# Editing a minibinder against a putative exonuclease V alpha subunit

The target was the alpha subunit of a putative exonuclease V from Lactobacillaceae, possibly just one domain of it.

Target sequence: MSGTRRLEKQFIILGGYSMCVLVVRNVIGTASASTPDKAKPFLDKLCNAVDLKTPTSVDFSGLSVLTTVFLNNSIGKLGSLYSVSELNKFIKLDASSLTTFQKKKVQMVMENAKQKLSQEEIKGEID

Starting minibinder: SIIIKILYFITMAILTPLFYILDKEEEELEKEGSKEAKKEIKIIQKIKRKLGRINQIANIIYDNQ

Here is the predicted structure of the unmutated complex.
Amino acid sequence: MSGTRRLEKQFIILGGYSMCVLVVRNVIGTASASTPDKAKPFLDKLCNAVDLKTPTSVDFSGLSVLTTVFLNNSIGKLGSLYSVSELNKFIKLDASSLTTFQKKKVQMVMENAKQKLSQEEIKGEID
Amino acid sequence: SIIIKILYFITMAILTPLFYILDKEEEELEKEGSKEAKKEIKIIQKIKRKLGRINQIANIIYDNQ
Repeated sequence: MSGTRRLEKQFIILGGYSMCVLVVRNVIGTASASTPDKAKPFLDKLCNAVDLKTPTSVDFSGLSVLTTVFLNNSIGKLGSLYSVSELNKFIKLDASSLTTFQKKKVQMVMENAKQKLSQEEIKGEID
Repeated sequence: SIIIKILYFITMAILTPLFYILDKEEEELEKEGSKEAKKEIKIIQKIKRKLGRINQIANIIYDNQ
């Protein structure tokens, strides 16, 4: 069992299947992922990963605060910039790095970001 | 346009504390776990979805300038 798992890891690395890890706390320099300003450097790294076709896992560990507005302006913006196919191919959210409540926030943000907006829906939300 | 940029930053300045308060209130209700708390969570989630759509629209308008 462990020998098979070790060979599988080495094959993936040698075959160029290695996955970059984007640690949100390190990218934003603080444990408080709470504002659009802090979301921008994180979004920039995500966009780079997709643009460069680099499979990337997002690690949310070490955050004391993770707000819906931060998520809306980072992972939640990706749906307007890239196709679902591109995002699924290159961006993986590490669920094990999130608390139960944080997972619910991420899920809601992702569901909302995938919603198709029409001209009429945009007008209705403004009015 | 500078007008769009100003409106965008005002929108984010309003949304940031609103989401912070709603996120905290939702988390406290999750810990409570009562039947009434679950009803209040659904109301908060509906509000957060509407605010999320406003966030999306603001981003689209800002990104297209």

All structures and binding effects described here, however plausible, were computed and not measured.

## Trial 1: D23P and Q56R

Asp23, in the binder's first helix, hydrogen-bonded to the side chain and backbone of target Thr68 and formed a salt bridge with Lys105. Gln56, in its second helix, hydrogen-bonded to the backbone of target Asn112. Replacing them with proline and arginine was predicted to impair binding severely, and the parent sequence, meaning the best design so far, stayed unchanged. No reliable bound structure emerged. Proline lacks the carboxylate and disrupts helices, making it a plausible culprit, though the edits were not separated.

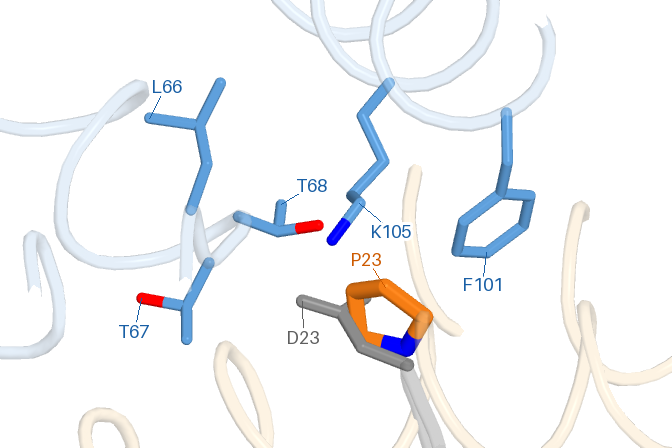
D23P overlaid on the parent's pose near target Thr68 and Lys105, with the old side chain gray, the new one orange and target residues blue. The close-ups each come from a single predicted structure, whose polar contacts are dashed; some don't hold up in repeat predictions, and the text doesn't count them.

## Trial 2: N59D

Binder Asn59, in the second helix, hydrogen-bonded to target Asn73 and rested against Lys77. With aspartate there, predicted affinity decreased sharply, and the edit was dropped. The complex could not be modelled with confidence. Aspartate has asparagine's shape but lacks its hydrogen-bond donor, which Asn73 may have needed.

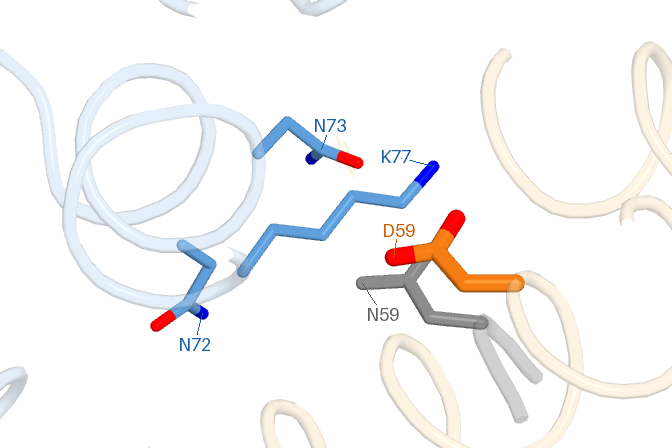
N59D beside target Asn72, Asn73 and Lys77.

## Trial 3: E26M and N55V

Binder Glu26 lay against target Phe101, while binder Asn55 packed against Asn72 and hydrogen-bonded to Asn73. Switching to methionine and valine caused a large decrease in predicted affinity, so neither was kept. Met26 found no stable contact and Val55 only grazed the target's asparagines, although binder Tyr8 gained a hydrogen bond to Asn73. Valine's nonpolar side chain probably suited this amide patch poorly, but either edit could have contributed.

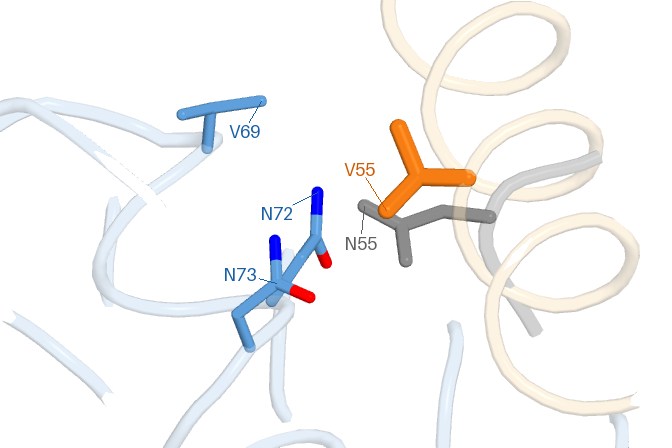
N55V near target Val69, Asn72 and Asn73.

## Trial 4: I60R

Ile60, late in the binder's second helix, only brushed target Leu117. Arginine was predicted to improve binding, and I60R entered the parent sequence. Arg60 packed against target Ile122. Its longer, flexible side chain probably reached surface that isoleucine could not, and nearby target glutamates may have welcomed the positive charge.

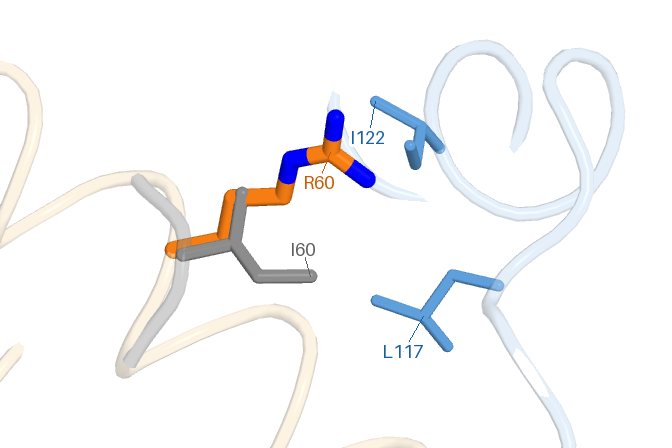
I60R with target Leu117 and Ile122.

## Trial 5: D23L and E27Y

These edits replaced binder Asp23, the partner of target Thr68 and Lys105, and binder Glu27, which leaned on Phe101 one turn further along. Predicted affinity decreased steeply, and both were discarded. The variant had no dependable placement on the target. Leucine cannot reproduce aspartate's polar bonds, a likely cost, while the tyrosine's own effect remained unknown.

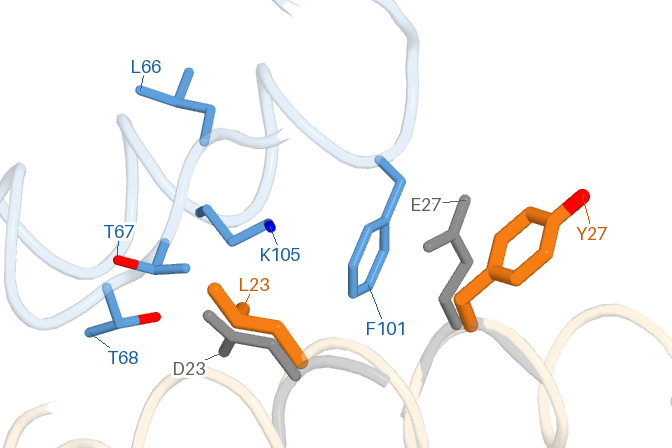
D23L and E27Y superimposed on the parent's pose near target Thr68, Phe101 and Lys105.

## Trial 6: R53Y and R60Q

In the binder's second helix, Arg53 hydrogen-bonded to target Gln115 and paired with Glu121, while Arg60 touched Ile122. Tyrosine and glutamine in their places were predicted to impair binding, so both arginines stayed. Tyr53 held no lasting contact, Gln60 scarcely reached target Lys116, and binder Gln56 and Ile57 lost their packing on Leu117. Removing positive charge beside an acidic stretch of the target may explain the decrease.

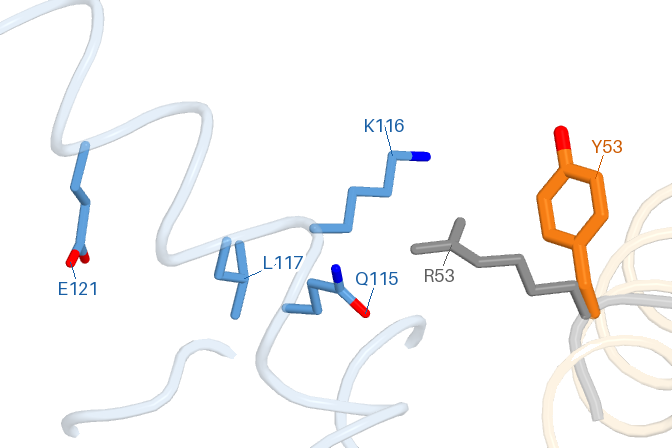
R53Y near target Gln115, Lys116, Leu117 and Glu121.

## Trial 7: D23E

This edit lengthened binder Asp23, bonded to target Thr68 and Lys105, by one methylene group. It was predicted to impair binding greatly and was not retained. Glu23 preserved the hydrogen bonds and salt bridge, and binder Tyr8, Tyr20 and Asn55 gained contacts. However, binder Lys48 lost its hold on target Thr68, and binder Ile57 left Leu117. The extra length may have disturbed the fit around Thr68, though the contacts hardly explained so large a loss.

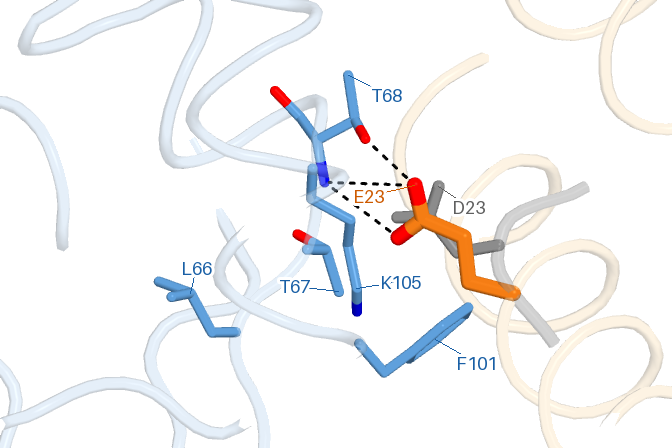
D23E with target Thr68, Phe101 and Lys105.

## Trial 8: S34T

Ser34 sat in the binder's loop with no persistent target contact. Threonine left predicted affinity essentially unchanged, and the parent sequence kept serine. Thr34 did not engage the target either, so its extra methyl group presumably had little to affect.

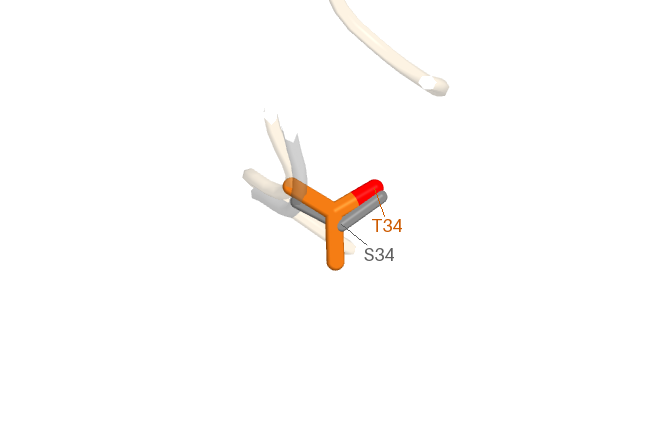
S34T, with no target residue near enough to be drawn.

## Trial 9: F19L and G52L

Phe19, in the binder's first helix, packed against target Thr68 and Val69. Gly52, in the second, made only glancing contact with Asn72. Leucine at both positions increased predicted affinity, and both edits joined the parent sequence.

Leu19 retained the contact with target Val69, while Leu52 nestled among Thr68, Asn72, Met108, Val109 and Asn112. Binder Tyr20, Gln45 and Arg53 also gained contacts, with Thr67, Met108 and the Gln115 backbone respectively. Leu52 probably filled space that glycine had left empty, and leucine also favors helices more than glycine does. The smaller residue at 19 may have made room, so neither edit could take sole credit.

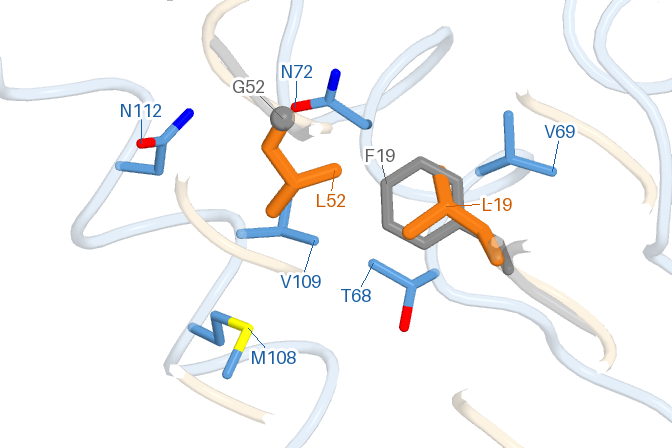
G52L and F19L among target Thr68, Val69, Asn72, Met108, Val109 and Asn112.

## Trial 10: L19Y

Binder Leu19, resting on target Val69, became tyrosine. A large decrease in predicted affinity followed, and leucine stayed. No trustworthy complex was obtained. Phenylalanine had been accommodated alongside Gly52, so the trouble may have been crowding with Leu52 or burial of tyrosine's hydroxyl.

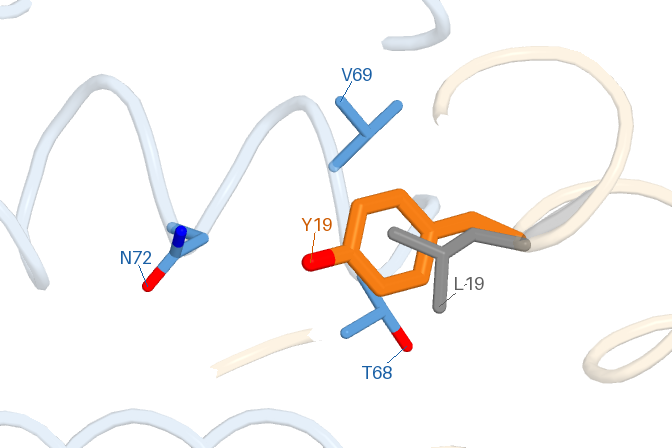
L19Y near target Thr68, Val69 and Asn72.

## Trial 11: D23S and R53H

Binder Asp23 linked target Thr68 and Lys105, and binder Arg53 linked Gln115 and Glu121. Serine and histidine together were predicted to impair binding badly and were rejected. The binding arrangement became uncertain. Both replacements are shorter, serine is neutral and histidine is usually so, which probably put salt bridges on both helices at risk.

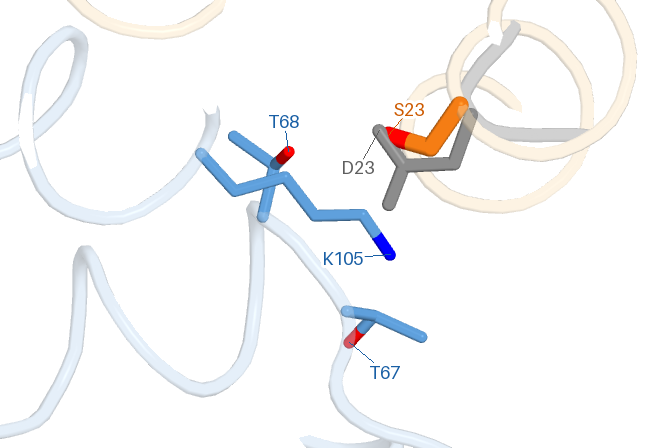
D23S placed on the parent's pose near target Thr67, Thr68 and Lys105.

## Trial 12: E26N and E30P

Toward the end of the binder's first helix, Glu26 and Glu30 both touched target Phe101, and Glu30 also formed a salt bridge with Lys104. With asparagine and proline, predicted affinity decreased drastically, leaving the parent sequence as it was. The variant could not be positioned reliably. Proline removed the charge facing Lys104 and may have distorted the helix, though Asn26 could have shared the blame.

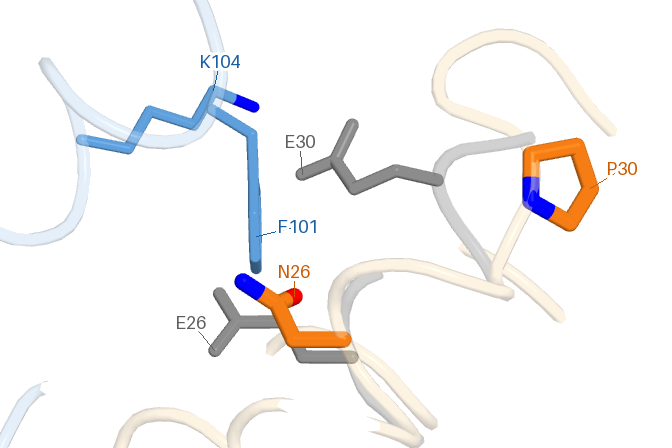
E30P and E26N laid over the parent's pose beside target Phe101 and Lys104.

## Trial 13: R49T and N59T

Binder Arg49 lay along target Met108, and binder Asn59 contacted Asn73 and Lys77. Threonine at both sites was predicted to impair binding, and neither was adopted. Thr49 only skimmed target Met108 and Asn112, while Thr59 kept the packing on Lys77 but lost the bond to Asn73. Binder Gln45, Arg53 and Gln56 also lost contacts. Short, branched threonine probably lacked the reach these sites needed.

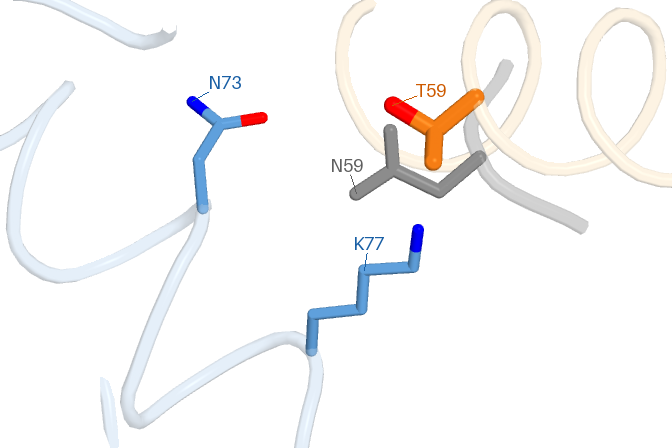
N59T with target Asn73 and Lys77.

## Trial 14: D23W and R49S

Tryptophan replaced binder Asp23, which bonded to target Thr68 and Lys105, and serine replaced binder Arg49, which covered Met108. Predicted affinity decreased heavily, so both were set aside. Modelling gave no convincing complex. A bulky, uncharged ring probably fitted poorly in the aspartate's polar site, and serine offered little surface to target Met108.

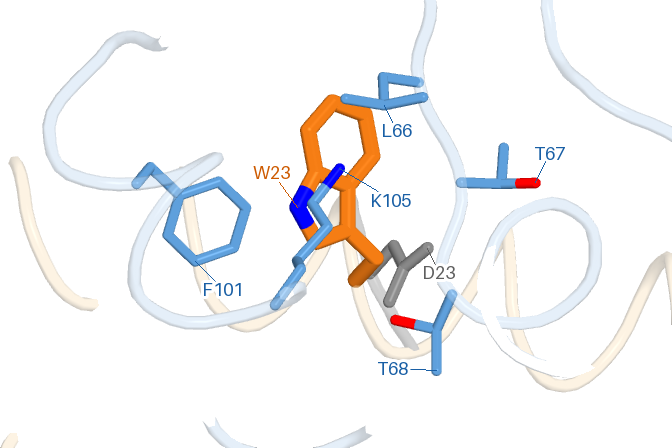
D23W overlaid on the parent's pose near target Thr68, Phe101 and Lys105.

## Trial 15: T11I and Q56R

Thr11, in the binder's first helix, had no consistent target contact. Binder Gln56 hydrogen-bonded to the side chain and backbone of target Asn112 and packed on Leu117. Isoleucine and arginine were predicted to improve binding, and both were carried into the parent sequence.

Ile11 likewise made no stable contact. Arg56 kept the bonds to target Asn112, added one to the Ala113 backbone and packed against both residues. The backbones of binder Arg49 and Leu52 gained bonds to Asn112 and Asn72, while binder Thr16, Arg53 and Arg60 each gave up a contact. Arginine's guanidinium suits backbone carbonyls, making it the likelier contributor, although an indirect effect of Ile11 remained possible. Its acceptance here also suggested that Pro23 had been the problem in trial 1.

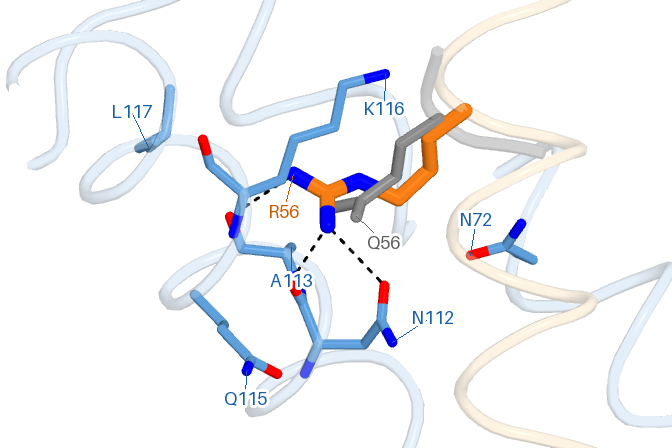
Q56R near target Asn112, Ala113 and Leu117.

## Trial 16: Y20L and D23Y

In the binder's first helix, Tyr20 packed against target Thr67, and Asp23 held Thr68 and Lys105. Changing them to leucine and tyrosine was predicted to impair binding profoundly, and the parent sequence stood. No well-defined bound structure resulted. Losing the aspartate was again the likely cause, though Leu20 was never tested alone.

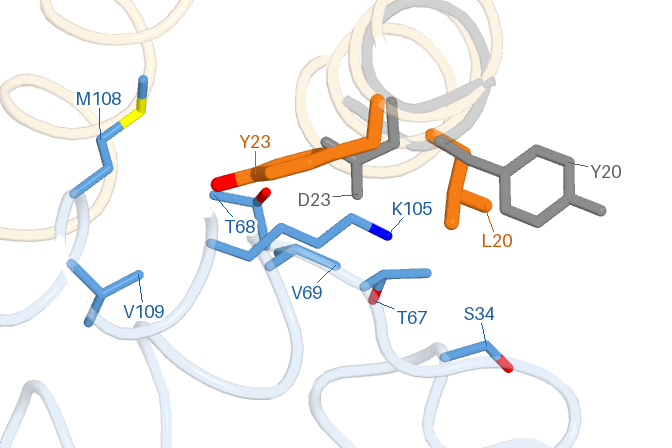
D23Y and Y20L superimposed on the parent's pose near target Thr67, Thr68 and Lys105.

## Trial 17: N59D

Binder Asn59, still bonded to target Asn73 and touching Lys77, was changed to aspartate in the updated parent sequence. Predicted affinity decreased, less severely than in trial 2, and asparagine remained. Asp59 formed a salt bridge with target Lys77 but lost the Asn73 bond. The binder's first helix also traded contacts, losing packing on Pro36 and Lys105 while gaining it on Val69. The new charge pair apparently could not compensate for the lost hydrogen bond and these shifts.

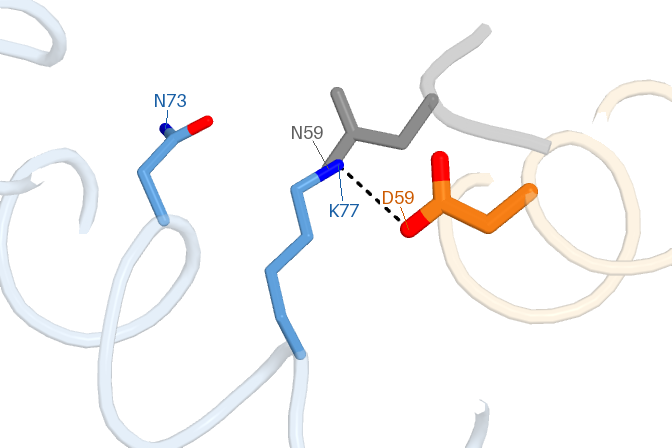
N59D between target Asn73 and Lys77.

## Trial 18: E26V

Binder Glu26, lying against target Phe101, became valine. This had no appreciable effect on predicted affinity and was not carried forward. Val26 made no regular contact. Binder Glu27 took over the salt bridge to target Lys105 from Asp23, and binder Lys48 let go of Thr68. Glu26 thus seemed dispensable, which pointed tentatively to N55V and E30P as the costlier edits in trials 3 and 12.

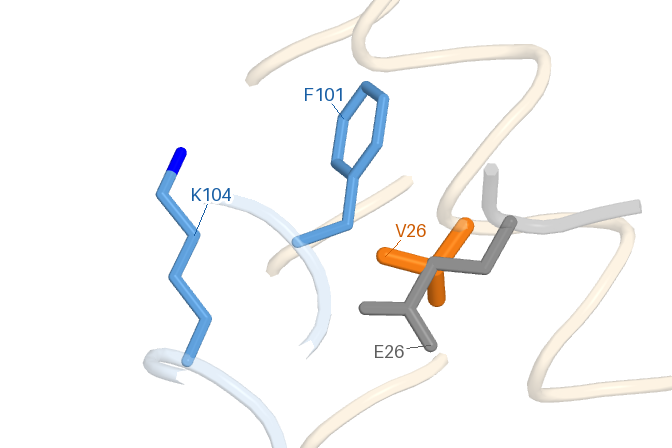
E26V near target Phe101 and Lys104.

## The final design

The best design came from trial 15 and carried T11I, F19L, G52L, Q56R and I60R. Its predicted affinity was far higher than that of the starting design, and its interface was modelled confidently. In that complex, binder Arg60 formed a salt bridge with target Glu120.

Final sequence: SIIIKILYFIIMAILTPLLYILDKEEEELEKEGSKEAKKEIKIIQKIKRKLLRINRIANRIYDNQ

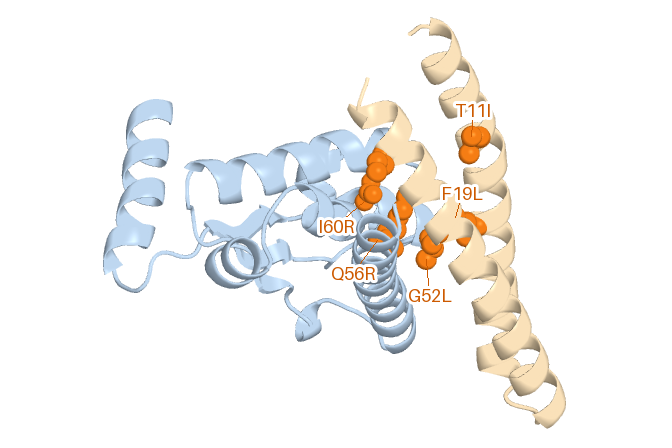
The final complex, with the target pale blue, the binder pale orange and side chains that differ from the start as orange spheres.

## What this target wants from a binder

On the binder's first helix, the predictions favored aspartate at 23, facing target Thr68 and Lys105. Every variant that replaced it fared far worse, including the lone change to glutamate, so length seemed to matter as well as charge. They also favored leucines at binder positions 19 and 52 together, packing around target Val69, Met108 and Val109.

Along the second helix, the preferred design had asparagines at 55 and 59 for target Asn72 and Asn73. It had arginines at 49, 53, 56 and 60, along the target stretch from Met108 to Glu121, though only Arg60 was supported by an isolated edit. Binder Glu30 and Asp63 supplied negative charges for target Lys104 and Lys77.

The predictions argued against tyrosine at binder position 19, aspartate at 59, and probably helical prolines or shorter replacements for the arginines. Binder positions 26 and 34 tolerated valine and threonine respectively, without predicted benefit.